# Antibody design against a gene transfer agent protein

The target is a gene transfer agent family protein from Methylobacteriaceae.

Target sequence: MSDTTVTAFLGDRDRAFDLTPQVIELERVTGTGIGALIRRVIAGDFHATDMPEIVRLGLIGGGEKPKDAAALVAAYVTGRPLAETHQLATLIALALWNGVPKVAEAKVPEDELPGGFEIRFPDGRVEIVSGEAA

Starting Fv, numbered sequentially along each chain: VH: EVQLVESGGGLVQPGGSLRLSCAASGFSLKSGFIHWVRQAPGKGLEWVAVVLTSNGLTNYADSVKGRFTISADTSKNTAYLQMNSLRAEDTAVYYCSREGEDLIGLAAYWGQGTLVTVSS VL: DIQMTQSPSSLSASVGDRVTITCRASQDIGDNLAWYQQKPGKAPKLLIYSASTLHSGVPSRFSGSRSGTDFTLTISSLQPEDFATYYCQQLDLVRLLGTFGQGTKVEIK

Folding the sequences together gives this model.
Amino acid sequence: MSDTTVTAFLGDRDRAFDLTPQVIELERVTGTGIGALIRRVIAGDFHATDMPEIVRLGLIGGGEKPKDAAALVAAYVTGRPLAETHQLATLIALALWNGVPKVAEAKVPEDELPGGFEIRFPDGRVEIVSGEAA
Amino acid sequence: EVQLVESGGGLVQPGGSLRLSCAASGFSLKSGFIHWVRQAPGKGLEWVAVVLTSNGLTNYADSVKGRFTISADTSKNTAYLQMNSLRAEDTAVYYCSREGEDLIGLAAYWGQGTLVTVSS
Amino acid sequence: DIQMTQSPSSLSASVGDRVTITCRASQDIGDNLAWYQQKPGKAPKLLIYSASTLHSGVPSRFSGSRSGTDFTLTISSLQPEDFATYYCQQLDLVRLLGTFGQGTKVEIK
Repeated sequence: MSDTTVTAFLGDRDRAFDLTPQVIELERVTGTGIGALIRRVIAGDFHATDMPEIVRLGLIGGGEKPKDAAALVAAYVTGRPLAETHQLATLIALALWNGVPKVAEAKVPEDELPGGFEIRFPDGRVEIVSGEAA
Repeated sequence: EVQLVESGGGLVQPGGSLRLSCAASGFSLKSGFIHWVRQAPGKGLEWVAVVLTSNGLTNYADSVKGRFTISADTSKNTAYLQMNSLRAEDTAVYYCSREGEDLIGLAAYWGQGTLVTVSS
Repeated sequence: DIQMTQSPSSLSASVGDRVTITCRASQDIGDNLAWYQQKPGKAPKLLIYSASTLHSGVPSRFSGSRSGTDFTLTISSLQPEDFATYYCQQLDLVRLLGTFGQGTKVEIK
């Protein structure tokens, strides 16, 4: 299990994201060193391709096949408000930067995860973001 | 000269509400992690809440979840902690803190704190 | 939930002593531990981050180390200004949590 793998909701279920195996490819497709990329994503100063590529390569590093990762981005990221993708891309980038503290490999029901957190959007919508402690 | 100044503390009855402010100067709150940390008299530090101002990611300690709301108004360079349904155990000095420039998420800058007393 | 167990809760020491404070995480947190110093009536001051990296301006007599889930703050030669309370903190940026240890008060004599 990678120390940089985060689980987060995308589309219809929780999925694994891990940029560590994909850092070199991410640098190539964004034209930016990984440190600078992480900082600009966290700051909200991202380029248009940063967030879709972080999500796509995070999925591949988390175990998705390249074709399936591309399909998930096309279905759930492309054409969506940037604010939705920004929070997810931030979590994936933070997992690479900070690492994810290991929790026992327990089977936690997806809809019963304790200690979750929420995101409040300007339109009043609230989203629960995975990555919680046990 | 980076400064964080908390205000809004005071005496309030149980069940009451209070809004704390954290005014920043010498740097922008536009993007970064802002924390609230409290310390009950004679006790240790307790993390309370965090917000990432660039996208609104937040979380709260279980002891305050549902009662407290962290927010930021980047146009006023000020963060807030709205405290509702206050209890005696919420009595503490409340600090706001911010990450350093190279220290993502780490509390390098702290205000002086503002005292909240919840008693009858 | 990550719990940070800090020990001892207090200690007495003389100027010049080597002081060791331990913090144990309930889970593997990697190097994501910081140490803070707090004097009465003051806000905490960051000493060490990433388990072992000294924050700017912190004297070299302070050091931090990690062995698994055990973290140690060492003051190699205690100075009069080092009598304070010390806290460890785990910061989990992915879960947006910042758990503190209970604190260790370092007292003179």

All structures and binding outcomes here are in silico predictions, not measurements.

## The VH loops and the target helices

What do VH S31Y and L57W do together?

Prediction: Computed binding drops sharply. VH S31 rests against target A43, and VH L57 against target Q87 and T90, but the variant cannot be placed reliably. The large rings may crowd these helical surfaces, though neither is tested alone.

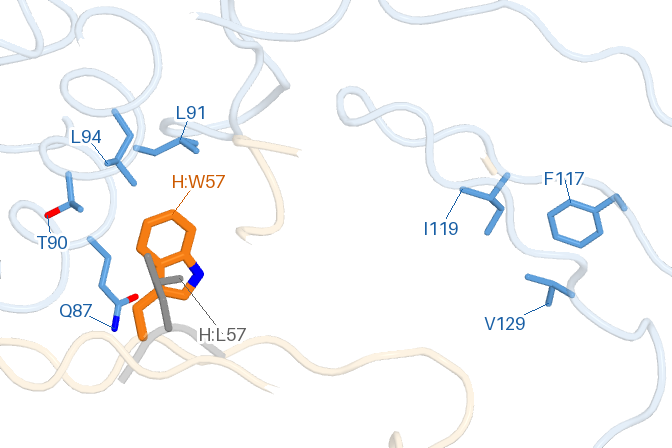
VH L57W near target Q87 and T90, with the old side chain gray, the new one orange and target residues blue. The close-ups each come from a single predicted structure, whose polar contacts are dashed; the discussion ignores those that don't recur across predictions.

How does a variant with VH F33L, L52M, N55D and L57E fare?

Prediction: It is far less likely to bind, by the model, and its position is uncertain. In the incumbent, the best design so far, VH F33 meets target L94, VH L52 meets target I42, and VH N55 hydrogen-bonds to target Q87 and T90. Placing acids by this uncharged patch may be costly, but any of the changes could be responsible.

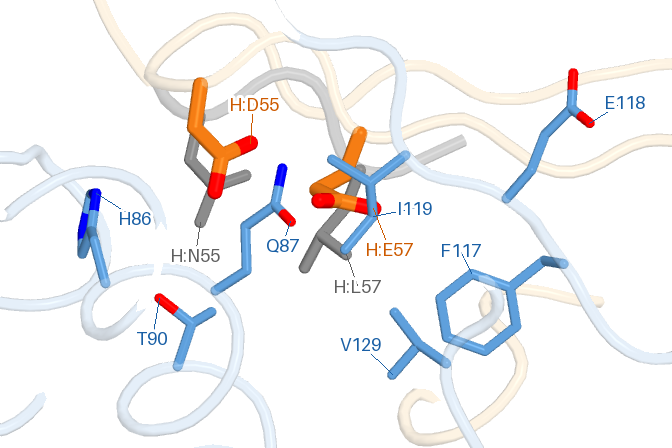
VH L57E and N55D, overlaid on the earlier complex near target H86, Q87 and T90.

What follows from VH S54G in CDR-H2?

Prediction: Predicted binding is reduced. Serine hydrogen-bonds to the backbone of target I42 and touches target A43. Glycine only grazes them, and VH L57 loses target T90. The hydroxyl probably helps anchor the loop.

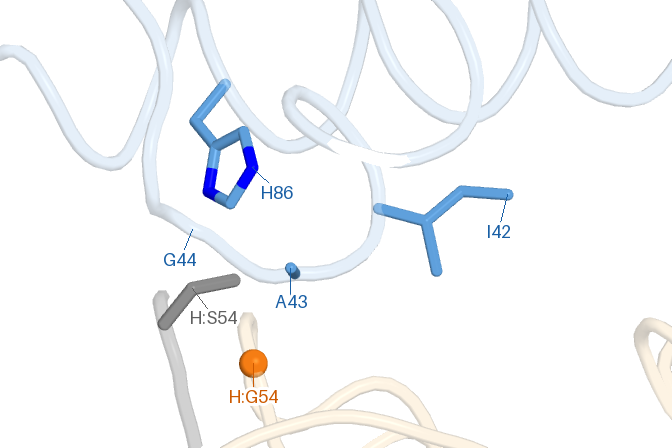
VH S54G beside target I42, A43 and H86.

How about VH S31P in CDR-H1?

Prediction: It outperforms the incumbent in silico and replaces it. Both residues lie against target A43, although the binder settles differently. Proline may stiffen the loop while offering a compact nonpolar surface to the alanine.

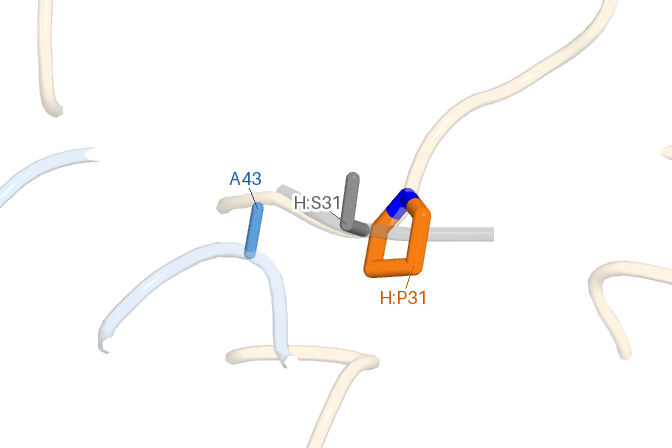
VH S31P beside target A43.

## CDR-L3 and CDR-H2

What is the effect of VL D92W?

Prediction: Computed binding holds about level, so the incumbent stays. Aspartate touches target P101, and tryptophan adds target V100. The binder shifts, and VL N32 and L93 gain hydrogen bonds to target N98, yet these extra contacts bring no clear benefit.

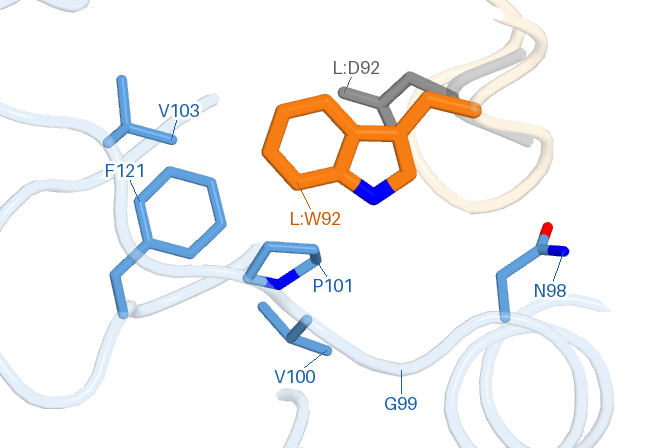
VL D92W near target V100 and P101, with the old binder overlaid on the new complex.

What if VH L57M accompanies VL D92Y?

Prediction: Predicted binding is improved, and both changes carry forward. Methionine keeps leucine's contacts with target Q87 and T90. Tyrosine extends from target P101 across N98, G99 and V100, while VL R95 comes against target P101. Methionine's flexibility or tyrosine's coverage could help, though the tryptophan result suggests that a ring at VL 92 is not enough in itself.

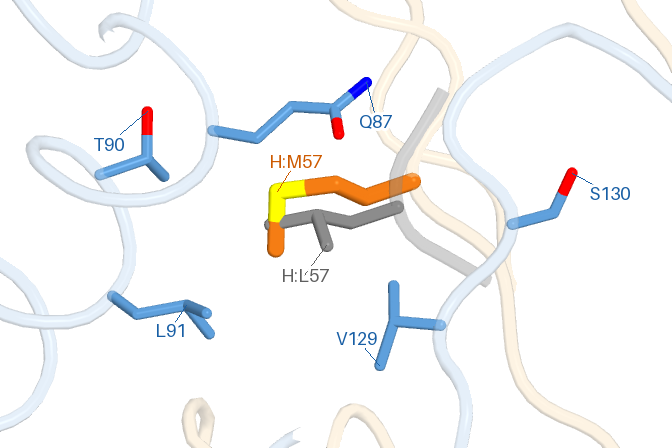
VH L57M near target Q87 and T90, with the old binder overlaid on the new complex.

## Around the edges of the interface

Do VH I34V and T58K make a difference?

Prediction: Predicted binding is essentially unchanged, and neither is kept. The binder moves, but neither position holds a lasting contact with the target before or after.

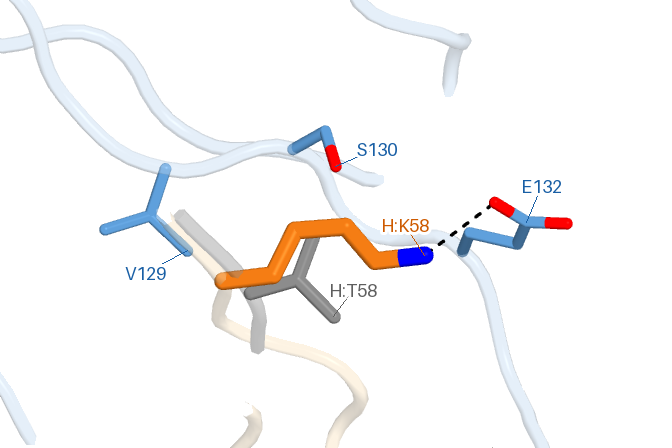
VH T58K with target V129, S130 and E132.

Where do VH L52I, T58K and E99D lead when combined with VL G30R?

Prediction: This variant is more likely to bind, by the model, and becomes the incumbent. VL R30 forms a salt bridge with target D3, where glycine had no stable contact. VH I52 only brushes target I42, which leucine lay against. VH K58 skims target F117 and E118, and VH 99 still has no stable partner.

As the binder shifts, VH D102 trades a backbone hydrogen bond with target R39 for a salt bridge, while VL Y92 loses target G99 and VL R95 loses target P101. The new charge pairs plausibly help, but no change is isolated.

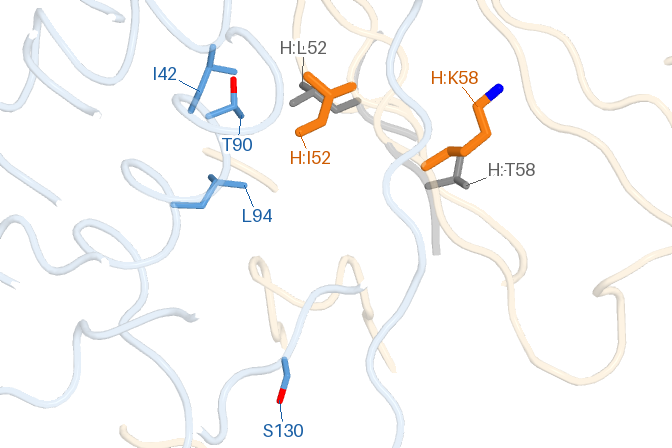
VH T58K and L52I with target I42, T90, L94 and S130.

## Across the VH and VL contact surfaces

What comes of pairing VH S54N with VL N32D?

Prediction: Computed binding falls steeply. The hydrogen bond from VH 54 moves from the backbone of target I42 to that of A43. VL D32 still bonds to target N98 but loses its backbone, perhaps because aspartate cannot donate a hydrogen bond as asparagine can. VL R30 picks up that backbone and loosens against target D3. Either change could account for the fall.

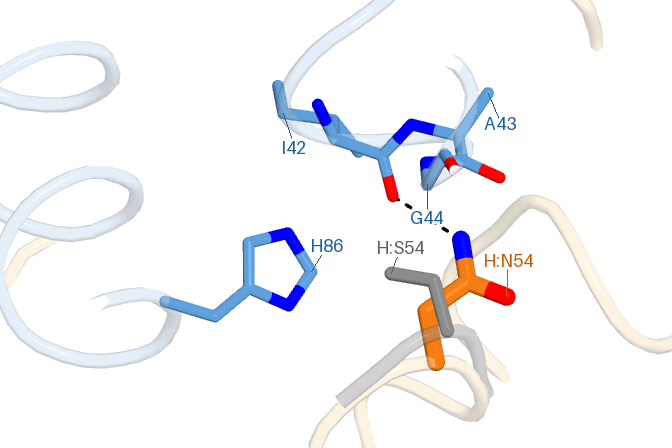
VH S54N beside target I42 and A43.

How do VH I52L and S54G perform with VL R30K and L93A?

Prediction: The variant badly underperforms in silico. VH 52 stays in light contact and VL K30 keeps the salt bridge to target D3. However, VH G54 loses the bond to target I42, and VL A93 retains target L94 but loses target N98. Glycine has already proved unfavorable alone, and the shortened leucine may add to the cost.

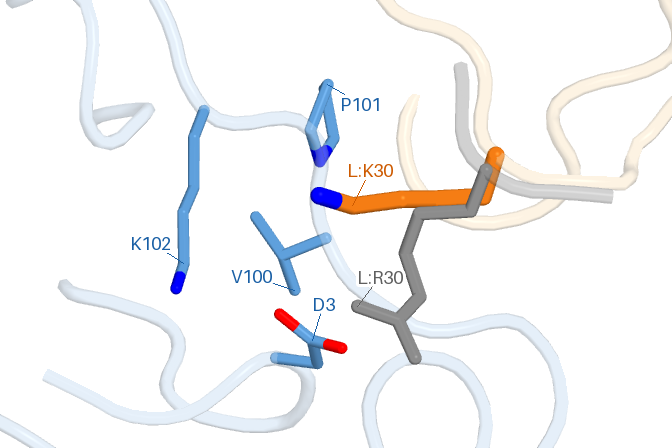
VL R30K with target D3 and K102.

What happens with VL R95V?

Prediction: Computed binding scarcely moves, and the incumbent stands. Arginine skims target G116, F117 and V129, whereas valine nestles against the nonpolar target I119 and F121. VL Y92 gains target V100, but VH D102 loses its salt bridge to target R39, so gains and losses may cancel.

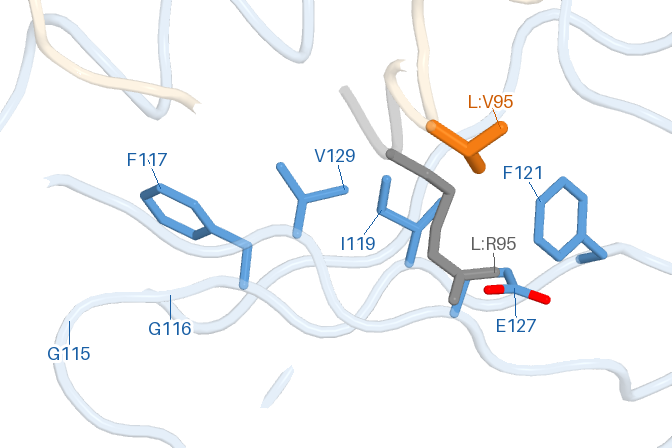
VL R95V among target F117, I119 and F121.

And VH P31Y together with I52L?

Prediction: Predicted binding is greatly reduced. Tyrosine still meets target A43 and leucine regains target I42, so the contacts do not explain it. Since earlier incumbents carry VH L52, exchanging proline for tyrosine is the likelier cause, though this is unproven.

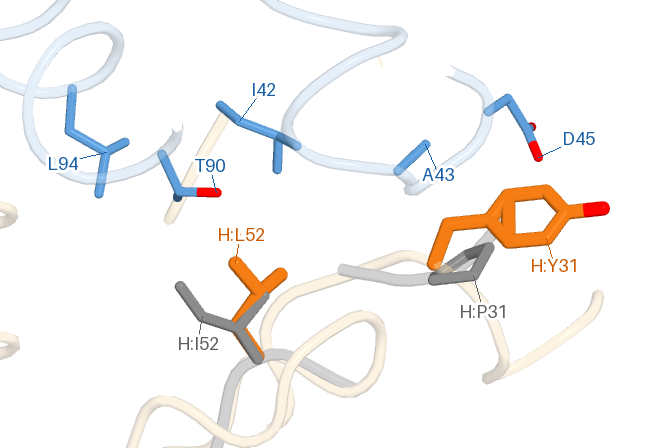
VH P31Y and I52L near target I42 and A43.

What results from VH P31F and M57L with VL H55Q and V94L?

Prediction: Binding is much less likely, by the model. VH F31 adds target D45, VH L57 adds target L91, and VL 55 has no stable contact either way. VL L94 keeps target L91 and V100 but loses target L94 and A95, while VL L93 loses its hydrogen bond to target N98. Leucine may fit this hydrophobic site less well than valine, although the ring at VH 31 is also suspect.

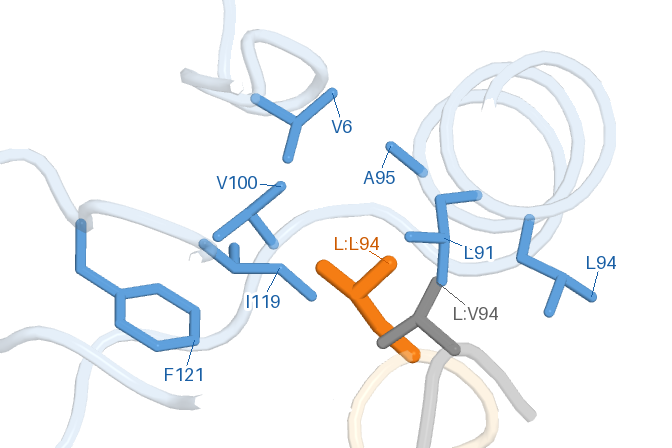
VL V94L among target L91, L94, A95 and V100.

## CDR-L1 and the target loop

How does the design respond to VL Q27V and D28Q?

Prediction: Predicted binding stays much the same, and neither change is adopted. Both residues tried at VL 27 merely graze target K102. VL Q28 gives up aspartate's salt bridge to that lysine at no evident cost.

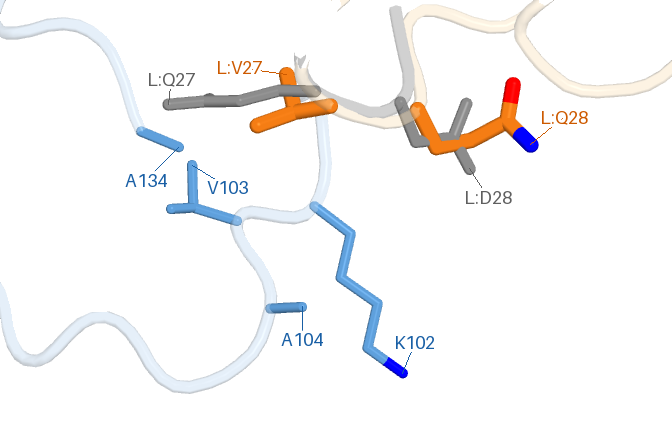
VL Q27V and D28Q near target K102 and V103.

What does VL D28L do alone?

Prediction: It performs on a par with the incumbent, which is retained. Leucine only brushes target P101 and K102, and the salt bridge again disappears. That charge pair seems to contribute little, perhaps because water competes for it.

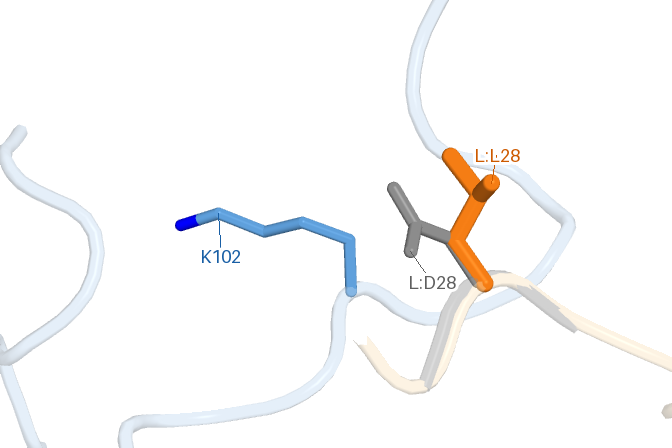
VL D28L beside target K102, with the old binder overlaid on the new complex.

## What the target wants

The best design carries VH S31P, L52I, L57M, T58K and E99D with VL G30R and D92Y. Its predicted binding is far better than the starting design's, and its interface is modelled with confidence.

Final sequence: VH: EVQLVESGGGLVQPGGSLRLSCAASGFSLKPGFIHWVRQAPGKGLEWVAVVITSNGMKNYADSVKGRFTISADTSKNTAYLQMNSLRAEDTAVYYCSRDGEDLIGLAAYWGQGTLVTVSS VL: DIQMTQSPSSLSASVGDRVTITCRASQDIRDNLAWYQQKPGKAPKLLIYSASTLHSGVPSRFSGSRSGTDFTLTISSLQPEDFATYYCQQLYLVRLLGTFGQGTKVEIK

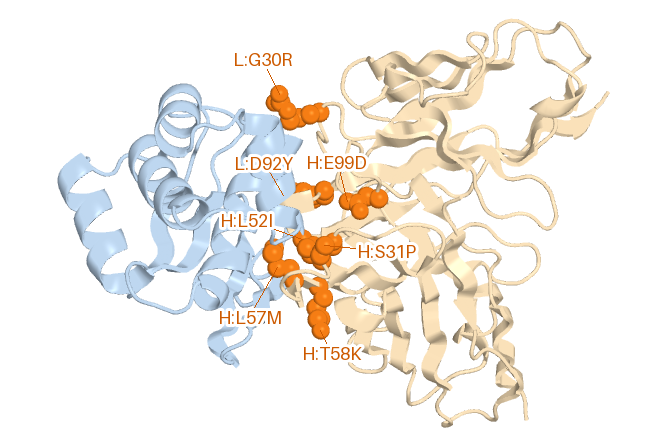
The final complex, with the target pale blue, the binder pale orange and side chains that differ from the start as orange spheres.

The predictions favor a compact proline at VH 31 against target A43 and serine at VH 54 bonded to the backbone of target I42. These preferences have the clearest support, from single changes.

The favored design also covers the target's helices with nonpolar side chains: VH F33 and VL L93 and V94 around target L94, VH I104 on target I42 and W97, and VH M57 on target Q87 and T90. Neutral amides supply hydrogen bonds, VH N55 to target Q87 and T90 and VL N32 to target N98. VL Y92 rests on target P101, VL R30 pairs with target D3, and VH D102 with target R39. The individual worth of these contacts is less certain.

VL 27, 28 and 95 tolerate the changes tried. The predictions argue against glycine at VH 54 and, from combined changes only, against aromatic rings at VH 31, tryptophan or glutamate at VH 57, aspartate at VH 55 or VL 32, asparagine at VH 54, and resizing VL 93 or 94.